# Editing a nanobody against FAD assembly factor SdhE

The target was FAD assembly factor SdhE from Gammaproteobacteria.

Target sequence: MDADRARITWACRRGMLELDLMLEGFMERGYDALPEAERPVFERLLKTGDQQLLAWLMGHEQTDEKEFIHVIKAIRTST

Starting nanobody, numbered sequentially along the chain: QVQLQESGGGLVQAGDSLRLSCAASGRTSDIKGMGWFRQAPGKEREFVAGISWSDGRTHYADFVKGRFTISRDNVKNTVYLQMNSLKPEDTAVYYCAAKARVYTPYYSSIKIYWGQGTQVTVSS

Computed backbone of the complex, before any changes:
């Protein structure tokens, strides 16, 4: 696992079961298909607090942040 | 609101071992993980290893896997990097990092806190 992927995988560990399963699944099944220009956007998304991130990934809320829309969709479709 | 203090760096010869330590203080209950990065002169800071606070799961960059081991003292809020079989190309400033929850007046977020760095120099 290269250093960038290892860093991002570390950042995906939140200690919240549902988030960890979704983000781990995305790293396994969807991350490689994410355009390289959007990988920094994903890292910025991972700085979102757990409750807000879960609400977006579960589809309970829509993000106001235009840059996150495509990455959130990619995560949701990889499960 | 999290302070990090590295120690254990120094000058060693190729093949030697070193153990780095990083103690966290301040709002340590918000820490979700800790790790190590390094930066050689003229290069960008790169990830070395990380450990998750909730379950102790470890993550390593390929270039150090098998030679370096990250570990944690659950009681002391301290992370360690055991560096074995050191090579001249491991020469860098090593930075401790902590990812932690931060609350603002409006929402919560995840922030990365950094130590001041400790120099590791490996001579041939």
């Amino acid at each position: 696992m290269d250093a960038d992927r290892a860093r991002i995988t570390w950042a995906c560990r939140r200690g919240m079961l549902e988030l960890d399963l979704m983000l781990e699944g995305f790293m396994e099944r969807g991350y490689d298909a994410l355009p390289e220009a959007e990988r920094p956007v994903f890292e910025r998304l991972l700085k979102t607090g757990d409750q807000q991130l879960l609400a977006w990934l579960m589809g309970h809320e829509q993000t106001d942040e235009k840059e996150f829309i495509h990455v959130i969709k990619a995560i949701r479709t990889s499960t | 609101q999290v302070q990090l203090q590295e120690s254990g760096g120094g000058l060693v010869q190729a093949g030697d071992s070193l153990r780095l330590s990083c103690a966290a203080s301040g709002r340590t209950s918000d820490i979700k993980g800790m790790g190590w990065f390094r930066q050689a002169p003229g290069k960008e800071r790169e990830f070395v290893a990380g450990i998750s606070w909730s379950d102790g799961r470890t993550h390593y960059a390929d270039f150090v896997k098998g030679r370096f081991t990250i570990s944690r003292d659950n009681v002391k809020n301290t992370v360690y990097l055991q560096m074995n079989s050191l090579k001249p190309e491991d020469t860098a400033v090593y930075y401790c990092a902590a990812k932690a929850r931060v609350y603002t007046p409006y929402y919560s977020s995840i922030k990365i806190y950094w130590g001041q760095g400790t120099q590791v120099t490996v001579s041939s």

Every structure and binding effect described here was predicted by computation, not measured.

## Candidate 1: D55E

Applied to the starting design, D55E was predicted to disfavor binding strongly. D55, in CDR2, had formed a salt bridge with target R13, and with glutamate there the nanobody could not be placed on the target with confidence. The edit kept the charge and added only a methylene, which suggested that side-chain length or geometry mattered here. The starting design remained the running best.

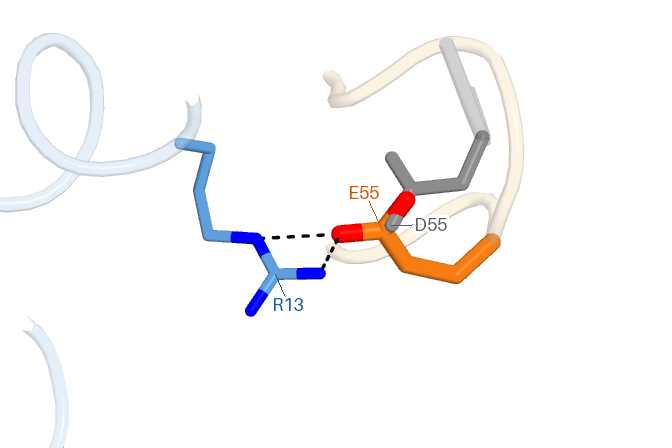
D55E beside target R13, with the old side chain in gray, the new one in orange and target residues in blue. Throughout, dashed lines are the polar contacts of just the one model drawn; only those that persist from model to model count as bonds in the text.

## Candidate 2: I110T

Once I110T was made, the predicted interaction with the target was undermined. In CDR3, I110 had both packed against target K47 and made a backbone-to-backbone hydrogen bond with it. Threonine kept the hydrogen bond but lost the packing, probably because a smaller, polar side chain offers less nonpolar surface. The edit was dropped.

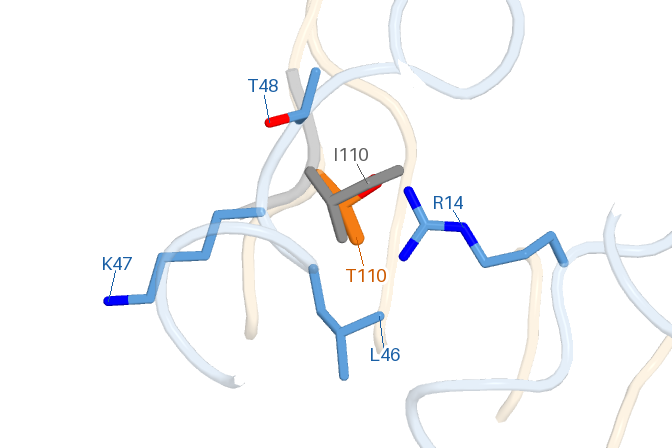
I110T with target R14, L46, K47 and T48.

## Candidate 3: R57S and K99Y

R57S with K99Y yielded a binder expected to grip the target far less firmly than the running best. R57, in CDR2, had formed a salt bridge with target E24 while lying near the like charge of target R13. K99, in CDR3, had rested against target W10 and hydrogen-bonded to the backbone of W10 and R13. No reliable binding mode emerged for the variant. A rigid tyrosine ring may have crowded W10, but the two edits could not be separated, and neither was kept.

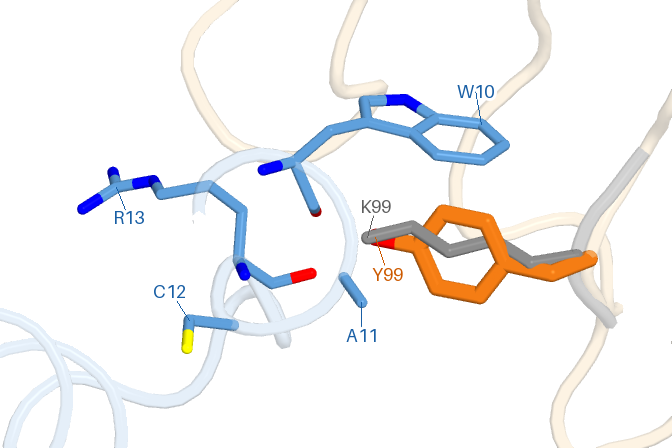
K99Y laid onto the earlier design's pose, with target W10, A11, C12 and R13.

## Candidate 4: R101E and S109T

R101E with S109T appeared, in the model, to improve binding to the target. Both sit in CDR3. R101 had made no lasting contact, whereas E101 packed against target G49 and D50 and hydrogen-bonded to the D50 backbone, at the price of bringing negative charges close together. Position 109 only grazed target K47, T48 and G49, before and after. The new contacts made E101 the likelier contributor, although neither edit was tested alone. Both were carried forward in the new running best.

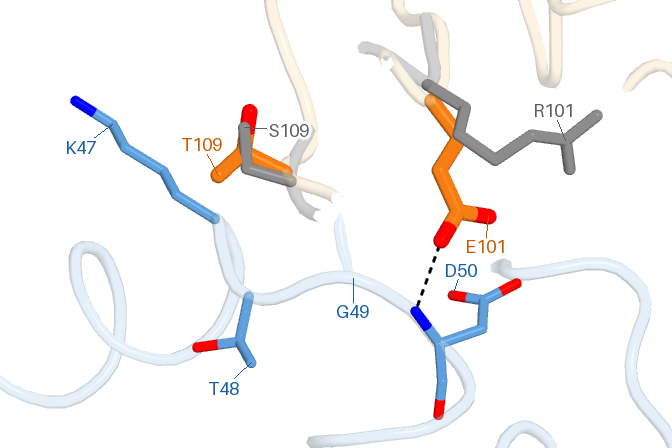
R101E and S109T with target K47, T48, G49 and D50.

## Candidate 5: G50I and D55W

My reading of the prediction was that G50I with D55W weakened binding greatly. In CDR2, G50 had lain at the edge of contact with target W10, and D55 had paired with target R13. The variant gave no trustworthy complex to inspect. Isoleucine may have filled space that W10 needed, and tryptophan replaced a small acid with a large neutral ring, so either could have been responsible. Both were discarded.

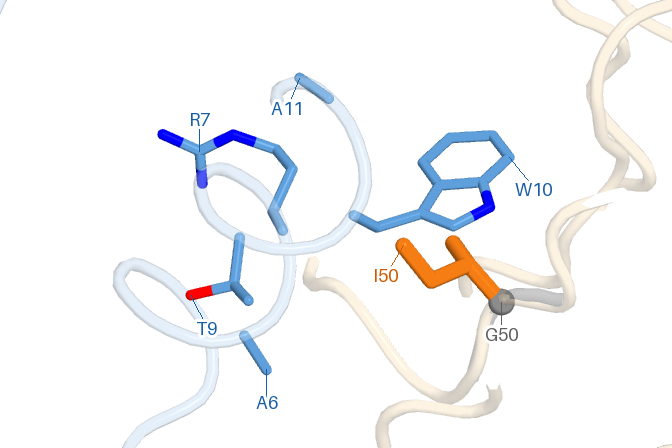
G50I laid onto the earlier design's pose, with target A6, R7, T9, W10 and A11.

## Candidate 6: R57I

Applied to the running best, R57I was predicted to favor binding. R57 had formed a salt bridge with target E24, but it had also pressed against the positively charged target R13. Isoleucine gave up the salt bridge and only brushed R13. I inferred that relieving the repulsion between the arginines was worth more than the pairing with E24. This candidate became the running best.

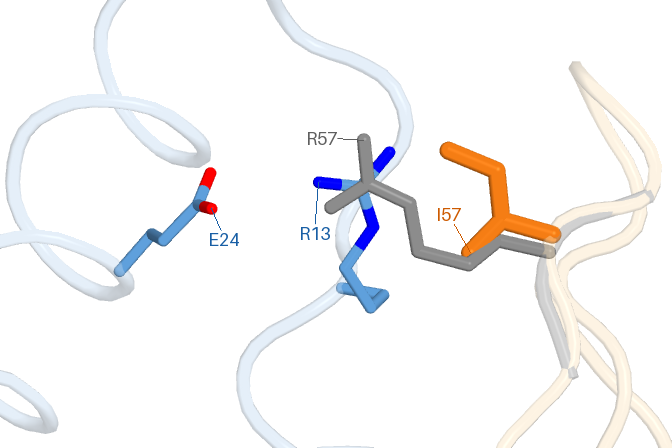
R57I with target R13 and E24.

## Candidate 7: S108T

Once S108T was made, the modelled interaction with the target was weakened. Serine and threonine at this CDR3 position made the same backbone-to-backbone hydrogen bond with target G49, so the contacts did not explain the loss. A branched side chain might have suited the loop's shape less well. S108 was retained.

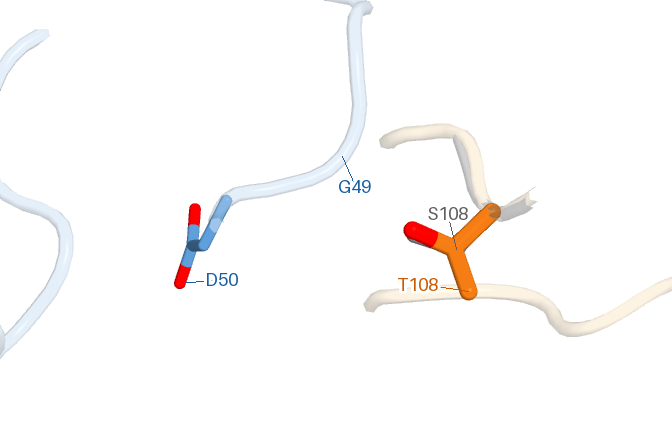
S108T with target G49 and D50.

## Candidate 8: G50D and I110V

G50D with I110V yielded a binder predicted to hold the target much less firmly than the running best. Where glycine had hardly met target W10, the new aspartate packed against it, hydrogen-bonded to it and formed a salt bridge with target R13. V110 kept isoleucine's packing against target R14 and K47 and its backbone bond to K47.

Contacts also shifted elsewhere. Binder E44 gained packing with target A3, binder A97 gained packing with W10, and binder H59 formed a hydrogen bond to R13. Meanwhile, binder K32 lost its bond to the target R14 backbone, and binder F47 came away from target A6 and R7. A side chain at position 50 may have pushed the target into a poorer fit, though the pair did not isolate that effect. Neither edit was kept.

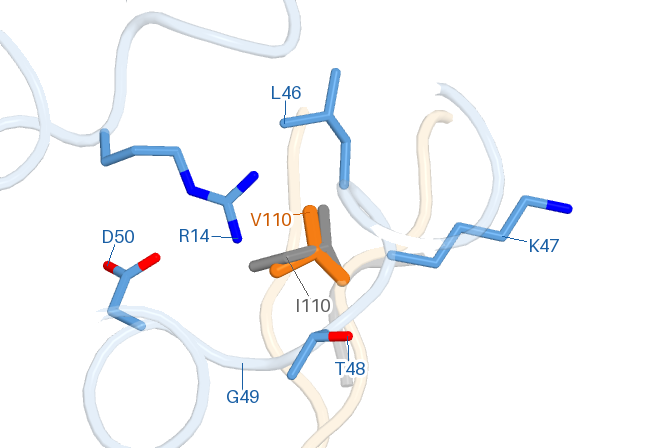
I110V with target R14, L46, K47, T48, G49 and D50.

## Candidate 9: G50N

G50N appeared to impair predicted binding severely. Unlike glycine, asparagine packed against target W10 and hydrogen-bonded to target R13. However, binder F47 lost its packing with W10, the binder I51 backbone lost its hydrogen bond to W10, and binder D55 lost its salt bridge with R13. This single edit suggested that glycine's value lay in leaving room for W10 to settle against neighboring residues. G50 stayed.

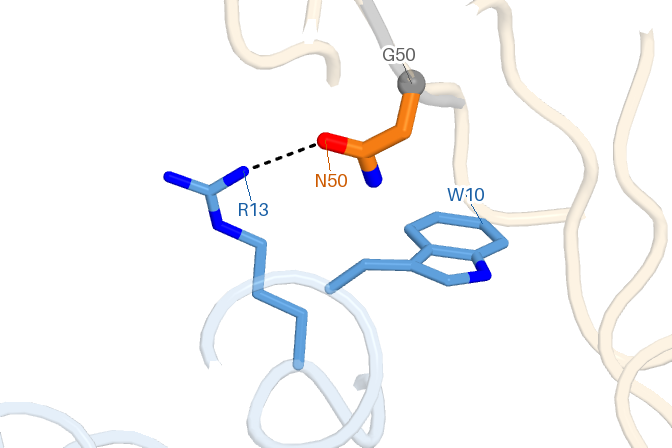
G50N with target W10 and R13, the old binder laid onto the new pose.

## Candidate 10: D55G

My reading of the model was that D55G left binding about unchanged. Glycine lost the salt bridge and scarcely reached target R13, and binder H59 stopped packing against that arginine. The backbone of binder S54 gained a hydrogen bond to R13, which may have compensated. The salt bridge therefore seemed replaceable, and position 55 looked more tolerant of shrinking than of growing. With no clear gain, the running best kept D55.

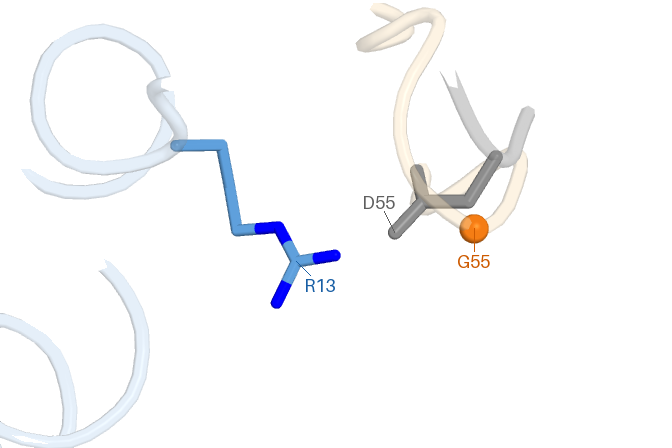
D55G with target R13.

## Candidate 11: K32Y and G35V

Applied to the running best, K32Y with G35V was computed to disfavor binding heavily. In CDR1, K32 had formed a salt bridge with target D50 and a hydrogen bond to the target R14 backbone, while G35 had lightly touched target W10. The variant's position on the target was uncertain. Tyrosine removed a complementary charge and valine added bulk near W10, and either might account for the result. Both edits were dropped.

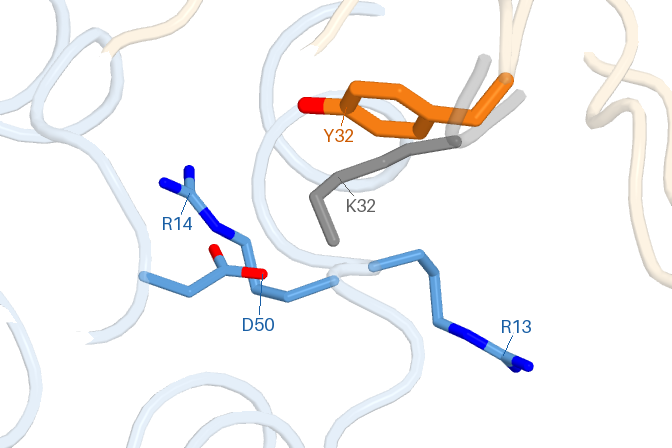
K32Y with target R13, R14 and D50.

## Candidate 12: E101Y

Once E101Y was made, the predicted interaction was badly undermined. E101 had hydrogen-bonded to the backbone of target D50 despite their like charges. Tyrosine removed that repulsion and made a hydrogen bond to D50, but the bond to its backbone was gone. Perhaps that backbone contact mattered more than the charge penalty, or the ring fitted poorly. E101 was retained.

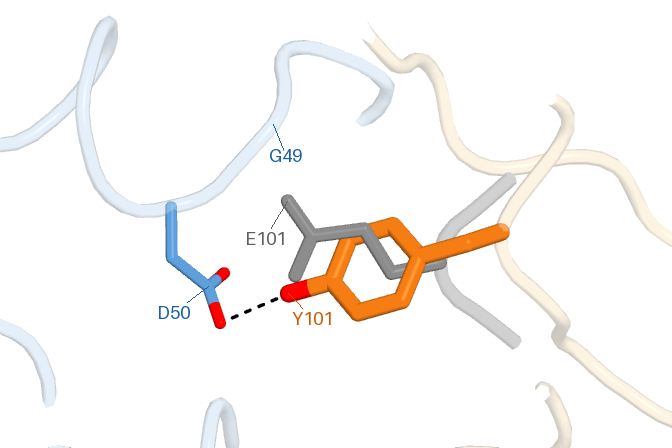
E101Y with target G49 and D50.

## Candidate 13: K99L

K99L yielded a binder expected to grip the target more firmly than the running best. Lysine had packed against target W10 and hydrogen-bonded to the target backbone at W10 and R13. Leucine gave up those bonds and packed against both W10 and target A11. The binder M34 backbone gained a hydrogen bond to W10 and binder E101 picked up packing with target G49, while binder H59 lost its packing with R13.

Burying a charge is costly, so a compact hydrocarbon side chain plausibly suited the surroundings of W10 better than lysine, without tyrosine's bulk. K99L joined R57I, R101E and S109T in the running best.

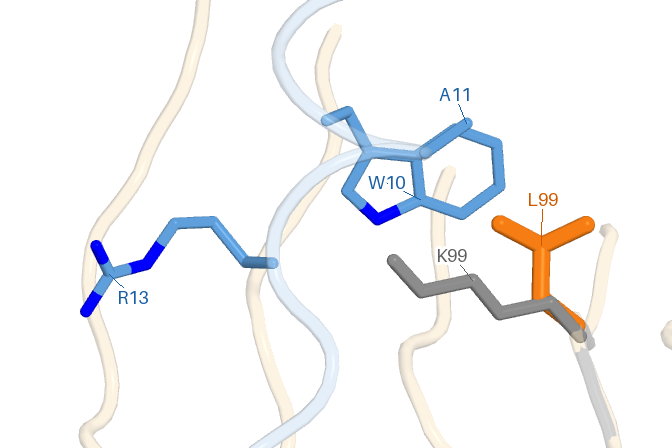
K99L with target W10, A11 and R13.

## Candidate 14: G50N and A97I

G50N with A97I appeared to impair modelled binding sharply. G50 in CDR2 and A97 in CDR3 had each just skimmed target W10, and enlarging both left no dependable arrangement of the complex. G50N had already been very unfavorable alone, so this candidate said little about A97I. Neither was carried forward.

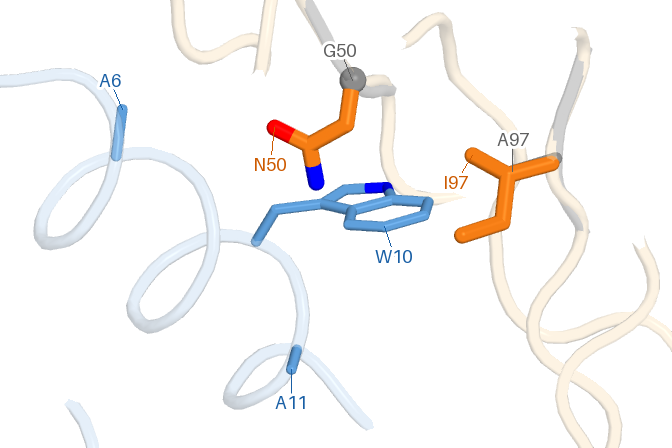
G50N and A97I laid onto the earlier design's pose, with target A6, W10 and A11.

## Candidate 15: D55L and E101D

From the prediction, I judged that D55L with E101D weakened binding greatly. Leucine escaped D55's proximity to the like charge of target D20, but exchanged the salt bridge with target R13 for a glancing contact. D101 lost glutamate's packing against target G49 and D50 and its bond to the D50 backbone, yet stayed near that residue's negative charge. The shorter acid seemed to keep the cost of E101 without its benefits, although D55L may also have contributed. Both were discarded.

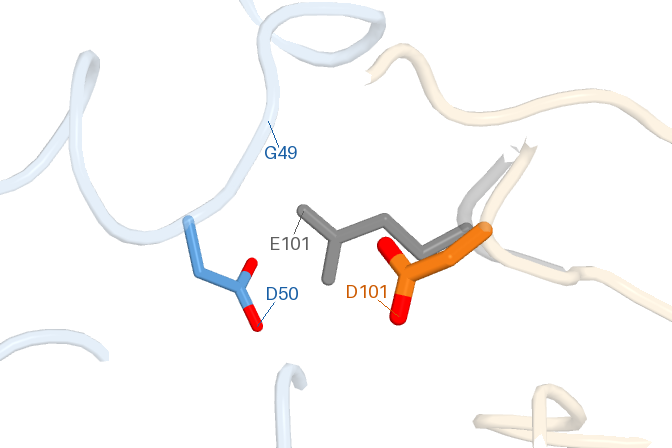
E101D with target G49 and D50.

## Candidate 16: G35P

Applied to the running best, G35P was predicted to disfavor binding strongly. G35 had been in marginal contact with target W10, and the proline variant could not be confidently positioned. Proline adds bulk, restricts the backbone and removes an amide hydrogen, any of which could have disturbed the surface that received W10. The edit was dropped.

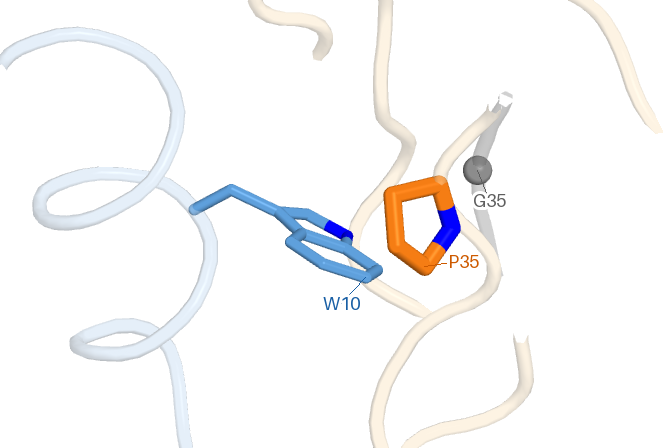
G35P laid onto the earlier design's pose, with target W10.

## Candidate 17: G35W

Once G35W was made, the computed interaction was severely undermined. Again no convincing complex formed. A tryptophan in place of this glycine would probably compete with target W10 for space. Lack of room also fitted the results with proline and, less directly, with valine in a paired edit. G35 stayed.

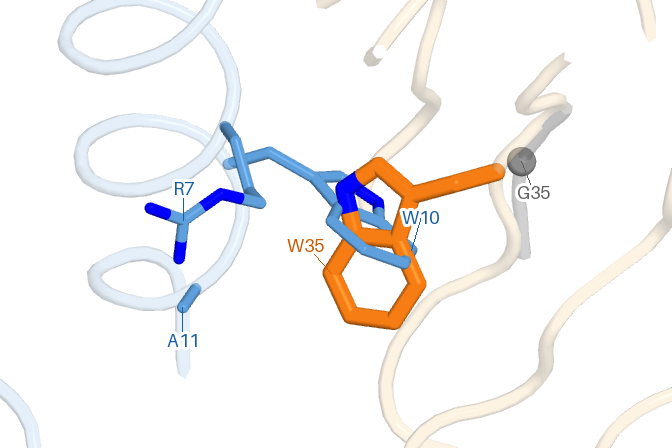
G35W laid onto the earlier design's pose, with target R7, W10 and A11.

## Candidate 18: S54Y

S54Y yielded a binder predicted to grip the target about as firmly as the running best. In CDR2, serine had made only faint contact with target G15, whereas tyrosine packed against it. The position apparently had room for a ring, but the added contact brought no clear benefit, and the edit was not kept.

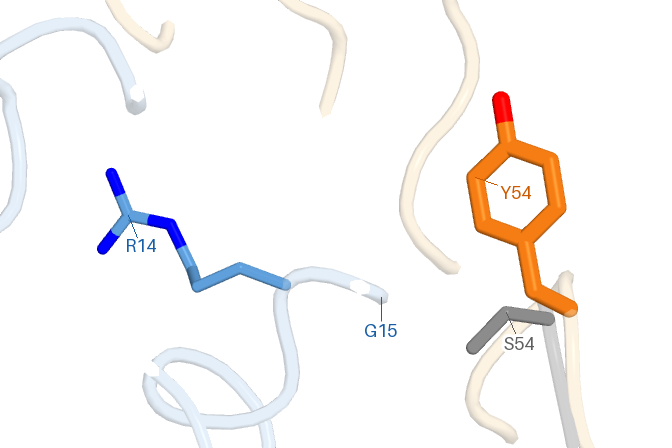
S54Y with target R14 and G15.

## The final design

The best design overall was candidate 13, carrying R57I, K99L, R101E and S109T. Its predicted binding was far better than that of the starting nanobody, and its interface was modelled with confidence.

Final sequence: QVQLQESGGGLVQAGDSLRLSCAASGRTSDIKGMGWFRQAPGKEREFVAGISWSDGITHYADFVKGRFTISRDNVKNTVYLQMNSLKPEDTAVYYCAALAEVYTPYYSTIKIYWGQGTQVTVSS

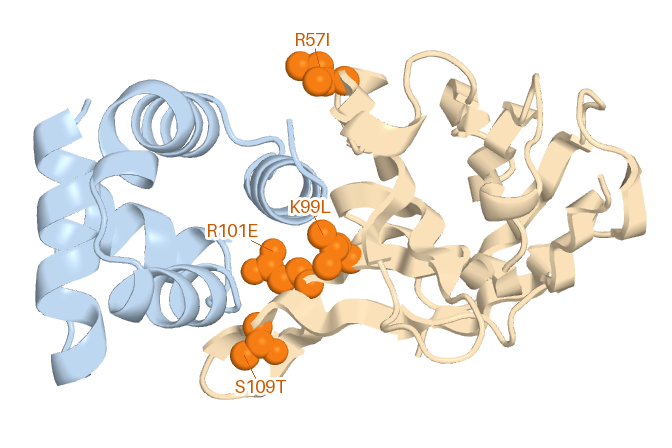
The whole final complex, with the target in pale blue, the binder in pale orange and the side chains that differ from the start as orange spheres.

## What SdhE wants from a binder

The predictions favored a roomy, largely nonpolar site for target W10. Binder F37, F47, H59 and L99 packed against it, and the backbones of binder M34 and I51 hydrogen-bonded to it. Leucine was preferred to lysine at position 99, and glycine to everything tried at 35 and 50. The framework also met target A6 and R7 through F47, target A3 through A61 and target M1 through D62, although no edit tested those contacts.

Near target R13, the predictions favored neutral isoleucine over arginine at binder position 57, and a small residue, aspartate or glycine, at 55. Binder position 54 accepted serine or tyrosine. Along the target stretch from K47 to D50, they favored binder S108 and I110, both hydrogen-bonded through the backbone, with isoleucine adding nonpolar packing. Glutamate at 101 had the reach to meet the target D50 backbone. Binder K32 paired with that same aspartate, though neither K32 nor T109 was tested alone.

The changes to avoid, by these predictions, were side chains at binder positions 35 and 50, anything larger than aspartate at 55, threonine at 108 or 110, and tyrosine or possibly aspartate at 101. Added contacts did not by themselves improve predicted binding, especially when they disturbed the fit around target W10.